Engineer: How does a small binder grip a sheet that mixes aromatic rings, exposed backbone and charged side chains? That is the problem posed by this archaeal YopX protein domain-containing protein.

Target: MRPYKAKKKGTDIWLYGWYTYDDRTDTHFLYVYDKDNNVSHKYIIDPSTVCQQIGLPDNEGNEIYDKQIMESIQYTFAVIWNNEESIYELHRNNGTALADARDMELNRCESIGNTIDNPDFFGSKE

Starting minibinder: GRIVIKNVPGADIDEDYVPVLDAADDIIEAALGGDIDYEDTEIVFRQVDEEDAEDFEPVVEDLQ

Predicted starting complex, target first:
């Protein structure tokens, strides 16, 4: 299982850890490990903000998450998971998908944000 | 409020991390009867090395 990020419920704070769902209470949690103190915390999170690592690093070696906004020399795009095809897609802010998303060298691209924090990314031209 | 469970196994993050923490969380429910306000309660798991975990049982240490 690849790690997740999500916002702590009721806040704008990103947490990084492992997602779990309790169907008895319909509650979404993230377990966050603090290696310096060898403790873990259980947080309620906003399920609409849950983003999983895609398993590829960016140009600084940081893991790329679903819904991340990235920039190459030619394009600014969002990384979007397609559930029906079981692949990620690269979408420009004008709404068009880049052909052959797997040919993009994401490890040479800069991470510049995400569509959760920038909900108007796809509507930026009005 | 704060709930601390001590003697929780696991120092490494692997496929057993979530199952171990879920099992330790069940101790909270058994001890407290399920009236936890998760929005107002900090839940902390104090973990021990795997070798020490064989000698100790996870327990609720601190309830505030």
């Amino acid at each position: 299982m690849r790690p997740y990020k999500a916002k702590k419920k009721g806040t704008d704070i990103w947490l990084y850890g492992w997602y779990t769902y309790d169907d008895r209470t319909d509650t979404h949690f993230l377990y966050v490990y603090d290696k310096d103190n060898n403790v873990s915390h259980k947080y309620i999170i906003d399920p609409s903000t849950v983003c999983q690592q895609i398993g590829l690093p960016d140009n600084e070696g940081n893991e790329i998450y679903d819904k991340q906004i990235m920039e190459s020399i030619q394009y600014t795009f969002a990384v979007i998971w397609n559930n029906e095809e079981s692949i990620y897609e690269l979408h420009r802010n004008n709404g068009t998908a880049l052909a052959d998303a797997r040919d993009m060298e994401l490890n040479r691209c800069e991470s510049i944000g995400n569509t959760i924090d920038n909900p108007d990314f796809f509507g930026s031209k009005e | 409020g704060r709930i601390v469970i001590k003697n929780v196994p696991g120092a490494d993050i692997d496929e057993d991390y979530v199952p171990v923490l879920d099992a330790a969380d069940d101790i909270i429910e058994a001890a407290l009867g399920g009236d936890i306000d998760y929005e107002d309660t900090e839940i902390v798991f104090r973990q021990v090395d795997e070798e020490d975990a064989e000698d100790f049982e996870p327990v609720v240490e601190d309830l505030q």

Analyst: The binder lays its first helix across the aromatic rings and pairs its second strand with a target strand. All structures and binding effects here are computed predictions, not experimental measurements.

Engineer: What do binder mutations Y17F and Q47V do?

Analyst: Y17 rests against target W18 and Y31, Q47 pairs with the backbone of target N38, and both hydrogen-bond to target S40. The variant ranks far worse, with no reliable placement. Neither new side chain can hydrogen-bond, which may explain it.

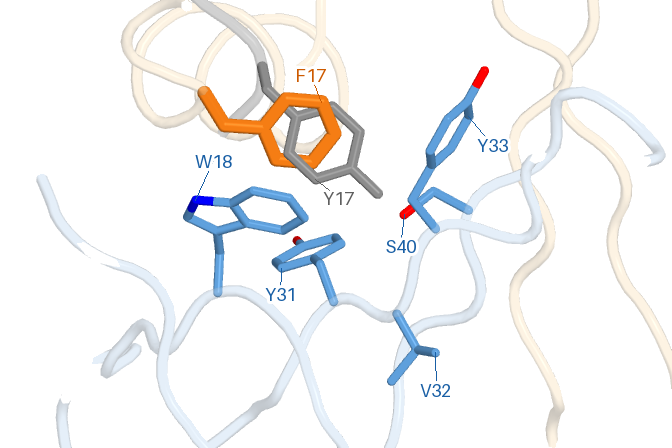
Y17F near target W18, Y31 and S40, with the old side chain gray, the new one orange and target residues blue. Dashes in these pictures mark polar contacts in a single prediction; some don't hold up in repeat predictions, and the text doesn't count them.

Engineer: What about G10Q and E57P?

Analyst: Neither loop residue holds a steady target contact. This variant ranks better and becomes the working design. Q10 hydrogen-bonds to target N38, plausibly adding an anchor, though P57 could contribute by stiffening its loop.

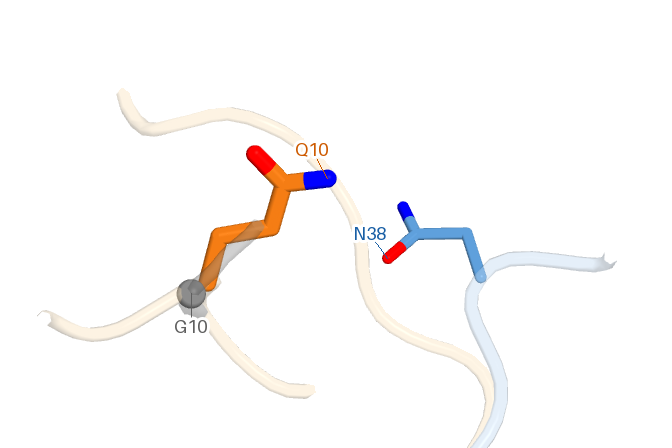
G10Q beside target N38.

Engineer: And D14E with E39D?

Analyst: Both lie in loops, D14 grazing target M1 and E39 forming a salt bridge with target K9. By the model, binding is less likely. E14 gains a backbone hydrogen bond to M1, but D39 loses the bridge, probably because aspartate has less reach.

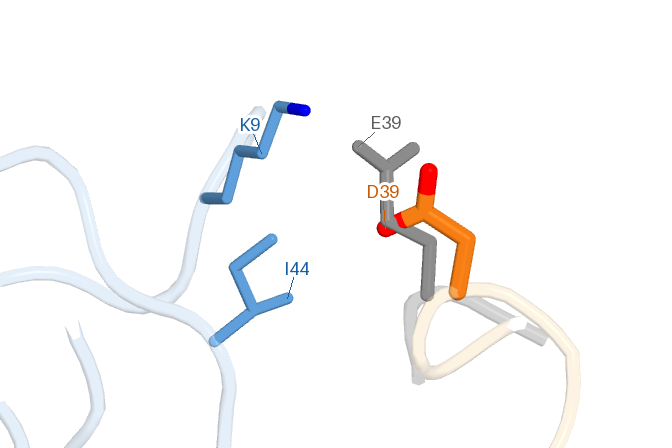
E39D near target K9 and I44.

Engineer: Suppose E39Q comes with F45L?

Analyst: E39 bridges to target K9, while F45, on the pairing strand, contacts target Y31, S40, H41 and K42. The pair ranks far worse. Neutral Q39 loses the bridge, and the smaller L45 gives up H41 and K42. Either loss could matter.

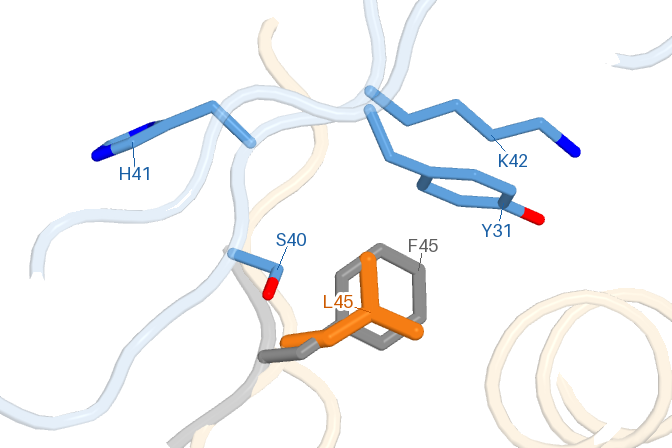
F45L among target Y31, S40, H41 and K42.

Engineer: How do Y38Q and Q47R fare?

Analyst: Loop residue Y38 lies against target F29, K42 and I44, and Q47 bonds to target N38 and S40. The model finds binding far less likely and gives no dependable pose. Losing the ring may uncover a hydrophobic patch, and arginine may fit poorly.

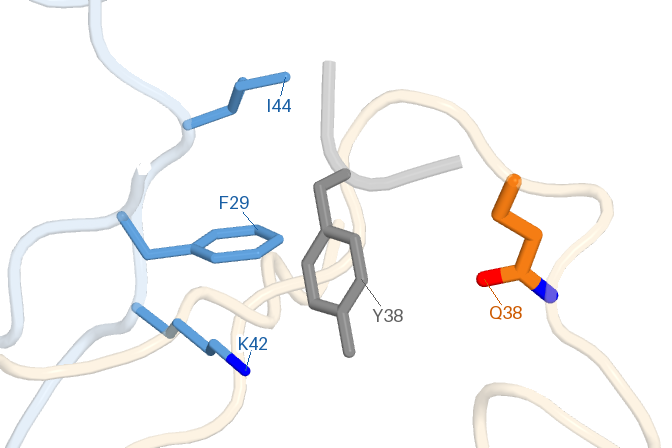
Y38Q overlaid on the earlier pose, with target F29, K42 and I44.

Engineer: What of Y17E and V18I, in the first helix?

Analyst: Both original residues touch target Y31, and Y17 also meets target W18 and S40. This ranks far worse. I18 reaches W18, but E17 makes no lasting contact, suggesting that a carboxylate is a poor substitute on this aromatic surface.

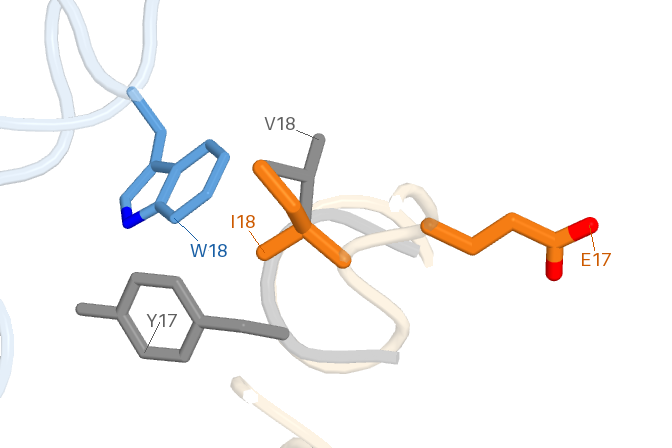
Y17E and V18I near target W18, with the old binder overlaid on the new pose.

Engineer: And V44W with F45L?

Analyst: Strand residue V44 touches target V39 and H41, while F45 spans target Y31 and S40 through K42. The ranking is about level, so the working design stays. W44 adds a hydrogen bond to H41, and L45 again covers less. Either tryptophan compensates, or leucine is tolerated and E39Q drove the earlier drop.

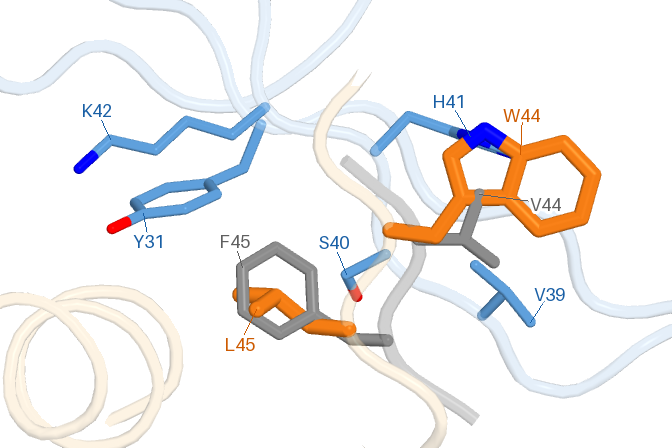
V44W and F45L with target Y31, V39, H41 and K42.

Engineer: What happens with P19A and D26E?

Analyst: Both sit in the first helix without steady target contacts. The variant is more likely to bind, by the model, and becomes the working design, keeping Q10 and P57. The new residues also stay off the target, so contacts don't explain it. Alanine and glutamate favor helices more than proline and aspartate, and may steady this one.

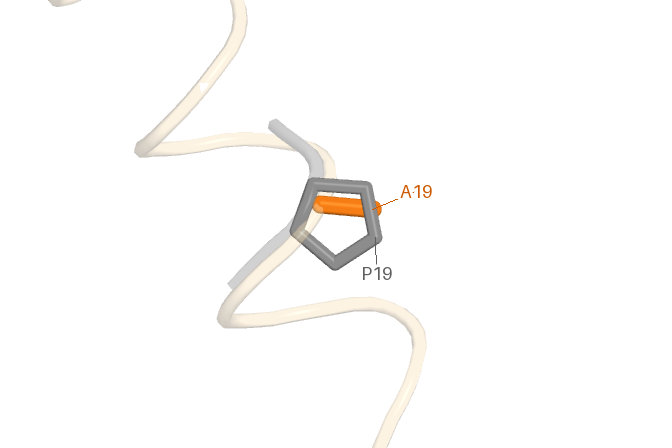
P19A, with no target residue close enough to show.

Engineer: How about Q47L and E54A?

Analyst: Q47 bonds to target N38 and S40, while E54, in the second helix, has no regular target partner. Together the mutations rank worse. L47 keeps the backbone bonds and touches target Y33, but loses the S40 hydrogen bond. The added packing may not repay that loss.

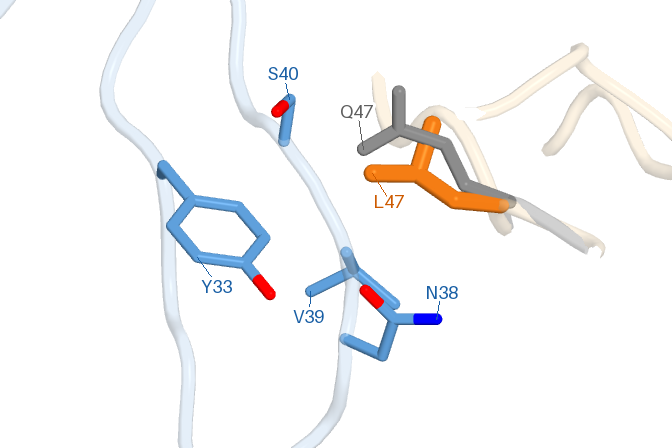
Q47L beside target Y33, N38 and S40.

Engineer: And Q47L with D14P?

Analyst: Q47 has those same bonds, and D14 only brushes target M1. This ranks far worse. P14 settles against target M1 and W18, but binder I13 loses its packing on W18, and L47 again lacks the bond to target S40. Proline may distort the loop.

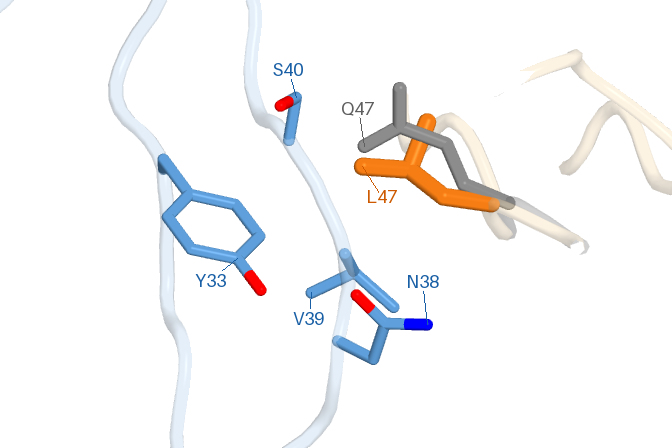
Q47L with target Y33, N38, V39 and S40.

Engineer: What if Q47L accompanies D49P?

Analyst: Unlike Q47, loop residue D49 has no stable target contact. Predicted binding is far less likely. P49 gains no contact, so any extra cost may be conformational. In all three Q47L variants, binder Y17 leaves target Y31 and binder D35 loses a salt bridge to target R24, hinting at a wider shift.

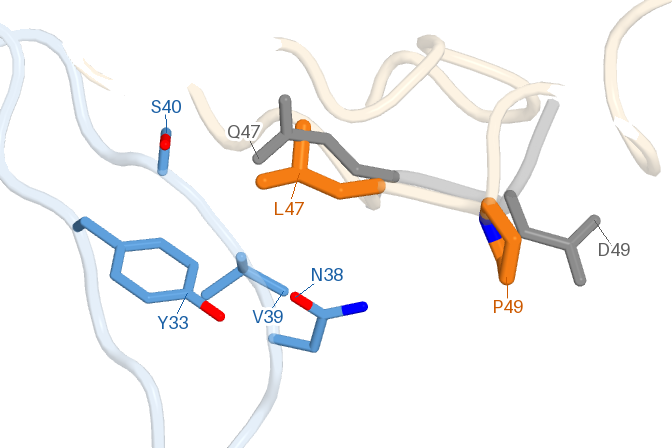
Q47L and D49P with target Y33, N38 and S40.

Engineer: What do E29V and G33D give?

Analyst: Helix residue E29 bridges to target R24 while sitting near the like charge of target D22. G33, in a loop, has no steady partner. The variant ranks far worse and cannot be placed with confidence. Losing the bridge or glycine's flexibility could be responsible.

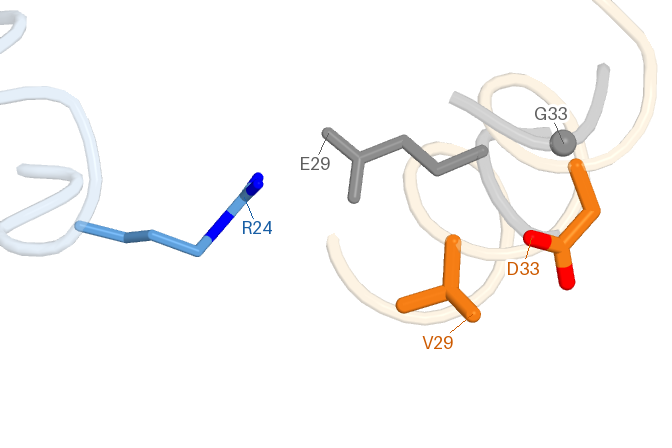
E29V and G33D overlaid on the earlier pose, with target R24.

Engineer: And E29Q with F45Q?

Analyst: E29 pairs with target R24, and F45 covers target Y31 and the neighboring strand. By the model, this is far less likely to bind, and its position is uncertain. A charge and a hydrophobic ring disappear together, so their effects can't be separated.

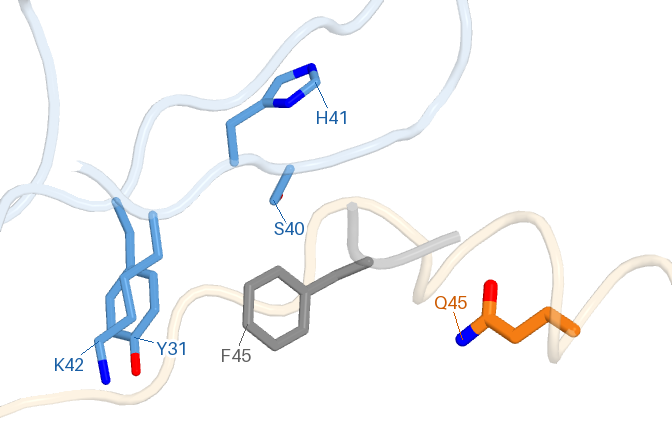
F45Q overlaid on the earlier pose, with target Y31, S40, H41 and K42.

Engineer: Where do I13R and Y38K land?

Analyst: Loop residue I13 nestles against target W18 and Y33, and Y38 against target F29, K42 and I44. The variant ranks worse. R13 disengages, while K38 forms a salt bridge with target D22. That bridge apparently cannot replace the packing lost at both patches.

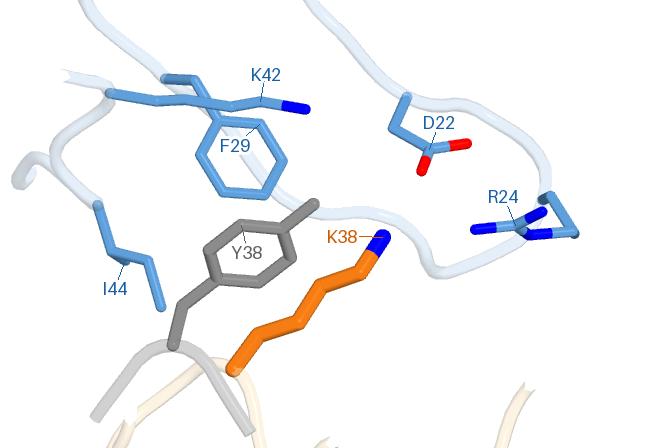
Y38K among target D22, F29, K42 and I44.

Engineer: What about Y17F with D22L?

Analyst: Y17 hydrogen-bonds to target S40, and the binder's D22, on the same helix, to target Y31. This ranks far worse. F17 still touches target W18 and Y33, and L22 touches Y31, but their hydrogen bonds are gone. Packing alone seems insufficient here.

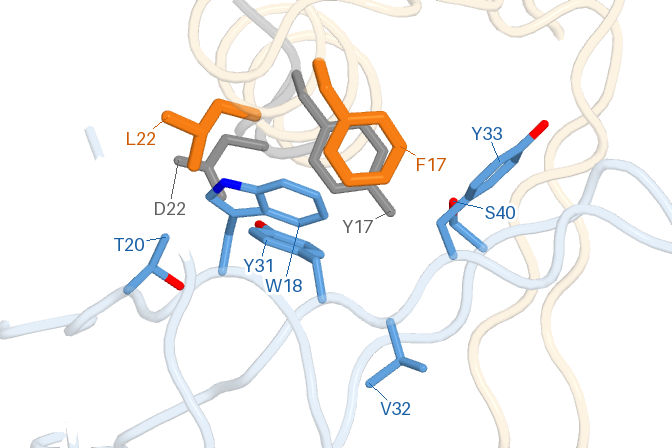
Y17F and D22L near target W18, Y31, Y33 and S40.

Engineer: And D22L with V44H?

Analyst: Binder D22 bonds to target Y31, and V44 sits against target V39 and H41. The model makes binding far less likely. L22 keeps only packing, and H44 loses V39, so both the helix and the strand may hold less well.

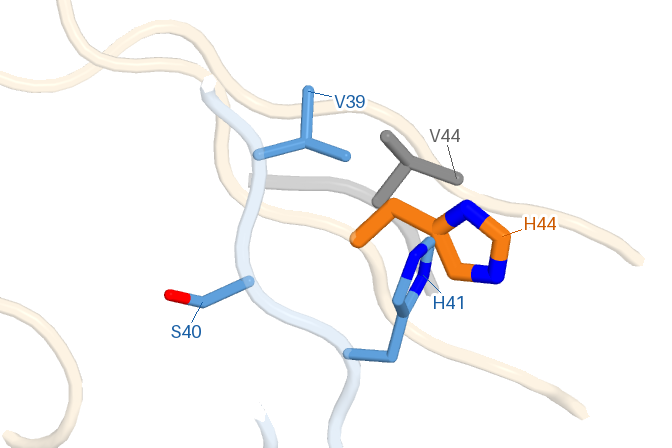
V44H beside target V39, S40 and H41.

Engineer: How do Y17E and Q47D compare?

Analyst: Y17 covers target W18, Y31 and Y33, and shares target S40 with Q47. The variant ranks far worse, and no trustworthy pose emerges. Two carboxylates converging there would probably repel each other and be costly to bury.

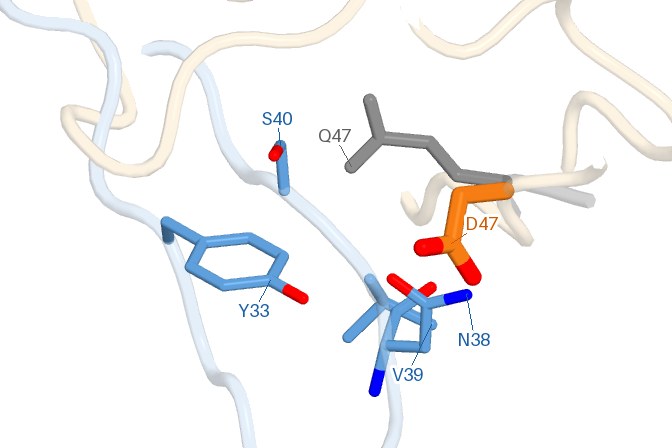
Q47D overlaid on the earlier pose, with target Y33, N38 and S40.

Engineer: What comes of D22Q and Q47N?

Analyst: Binder D22 bonds to target Y31, and Q47 to target N38 and S40. This ranks worse. Q22 merely touches Y31, while N47 bonds to N38 but loses the backbone pairing and S40. Side-chain length seems to matter as well as polarity.

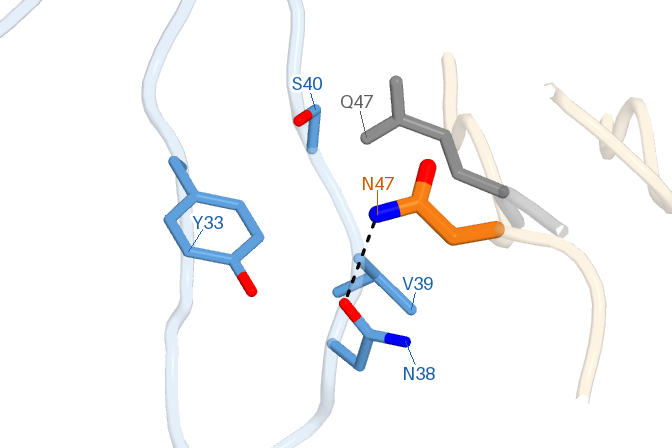
Q47N near target Y33, N38 and S40.

Engineer: Which design is best overall?

Analyst: The one carrying G10Q, P19A, D26E and E57P, which ranks far better than the start and has a confidently predicted interface.

Sequence: GRIVIKNVPQADIDEDYVAVLDAADEIIEAALGGDIDYEDTEIVFRQVDEEDAEDFPPVVEDLQ

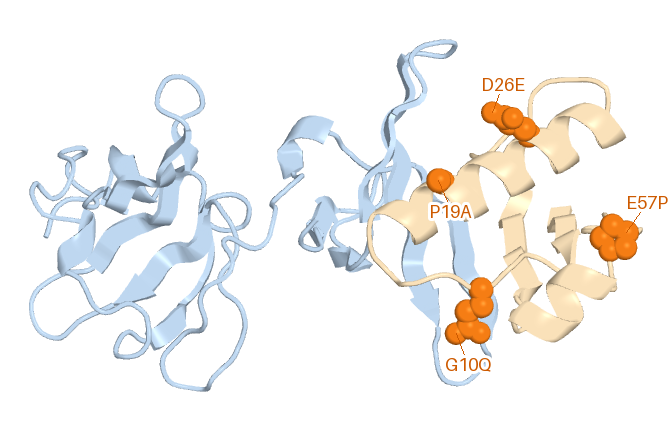
The final complex, target pale blue and binder pale orange, with side chains changed from the start as orange spheres.

Engineer: So what does this target want from a binder?

Analyst: The predictions favor hydrophobic cover for target W18, Y31 and Y33, supplied by binder I13, Y17, V18, L21 and F45, though leucine may serve at 45. They also favor an aromatic at binder 38 against target F29 and I44, and valine or perhaps tryptophan at 44 against target V39.

Around that packing, they favor strand pairing and polar groups of matching reach: binder Y17 and Q47 to target S40, binder D22 to target Y31, and possibly binder Q10 to target N38. Binder acids at 25, 29, 35 and 39 meet target K42, R24 and K9, and helix-friendly residues appear useful at binder 19 and 26.

They disfavor trading those hydrogen bonds for nonpolar bulk, shortening or neutralizing the bridging acids, and putting charges on the aromatic patches. Because the mutations come in pairs, each single-position preference remains an inference.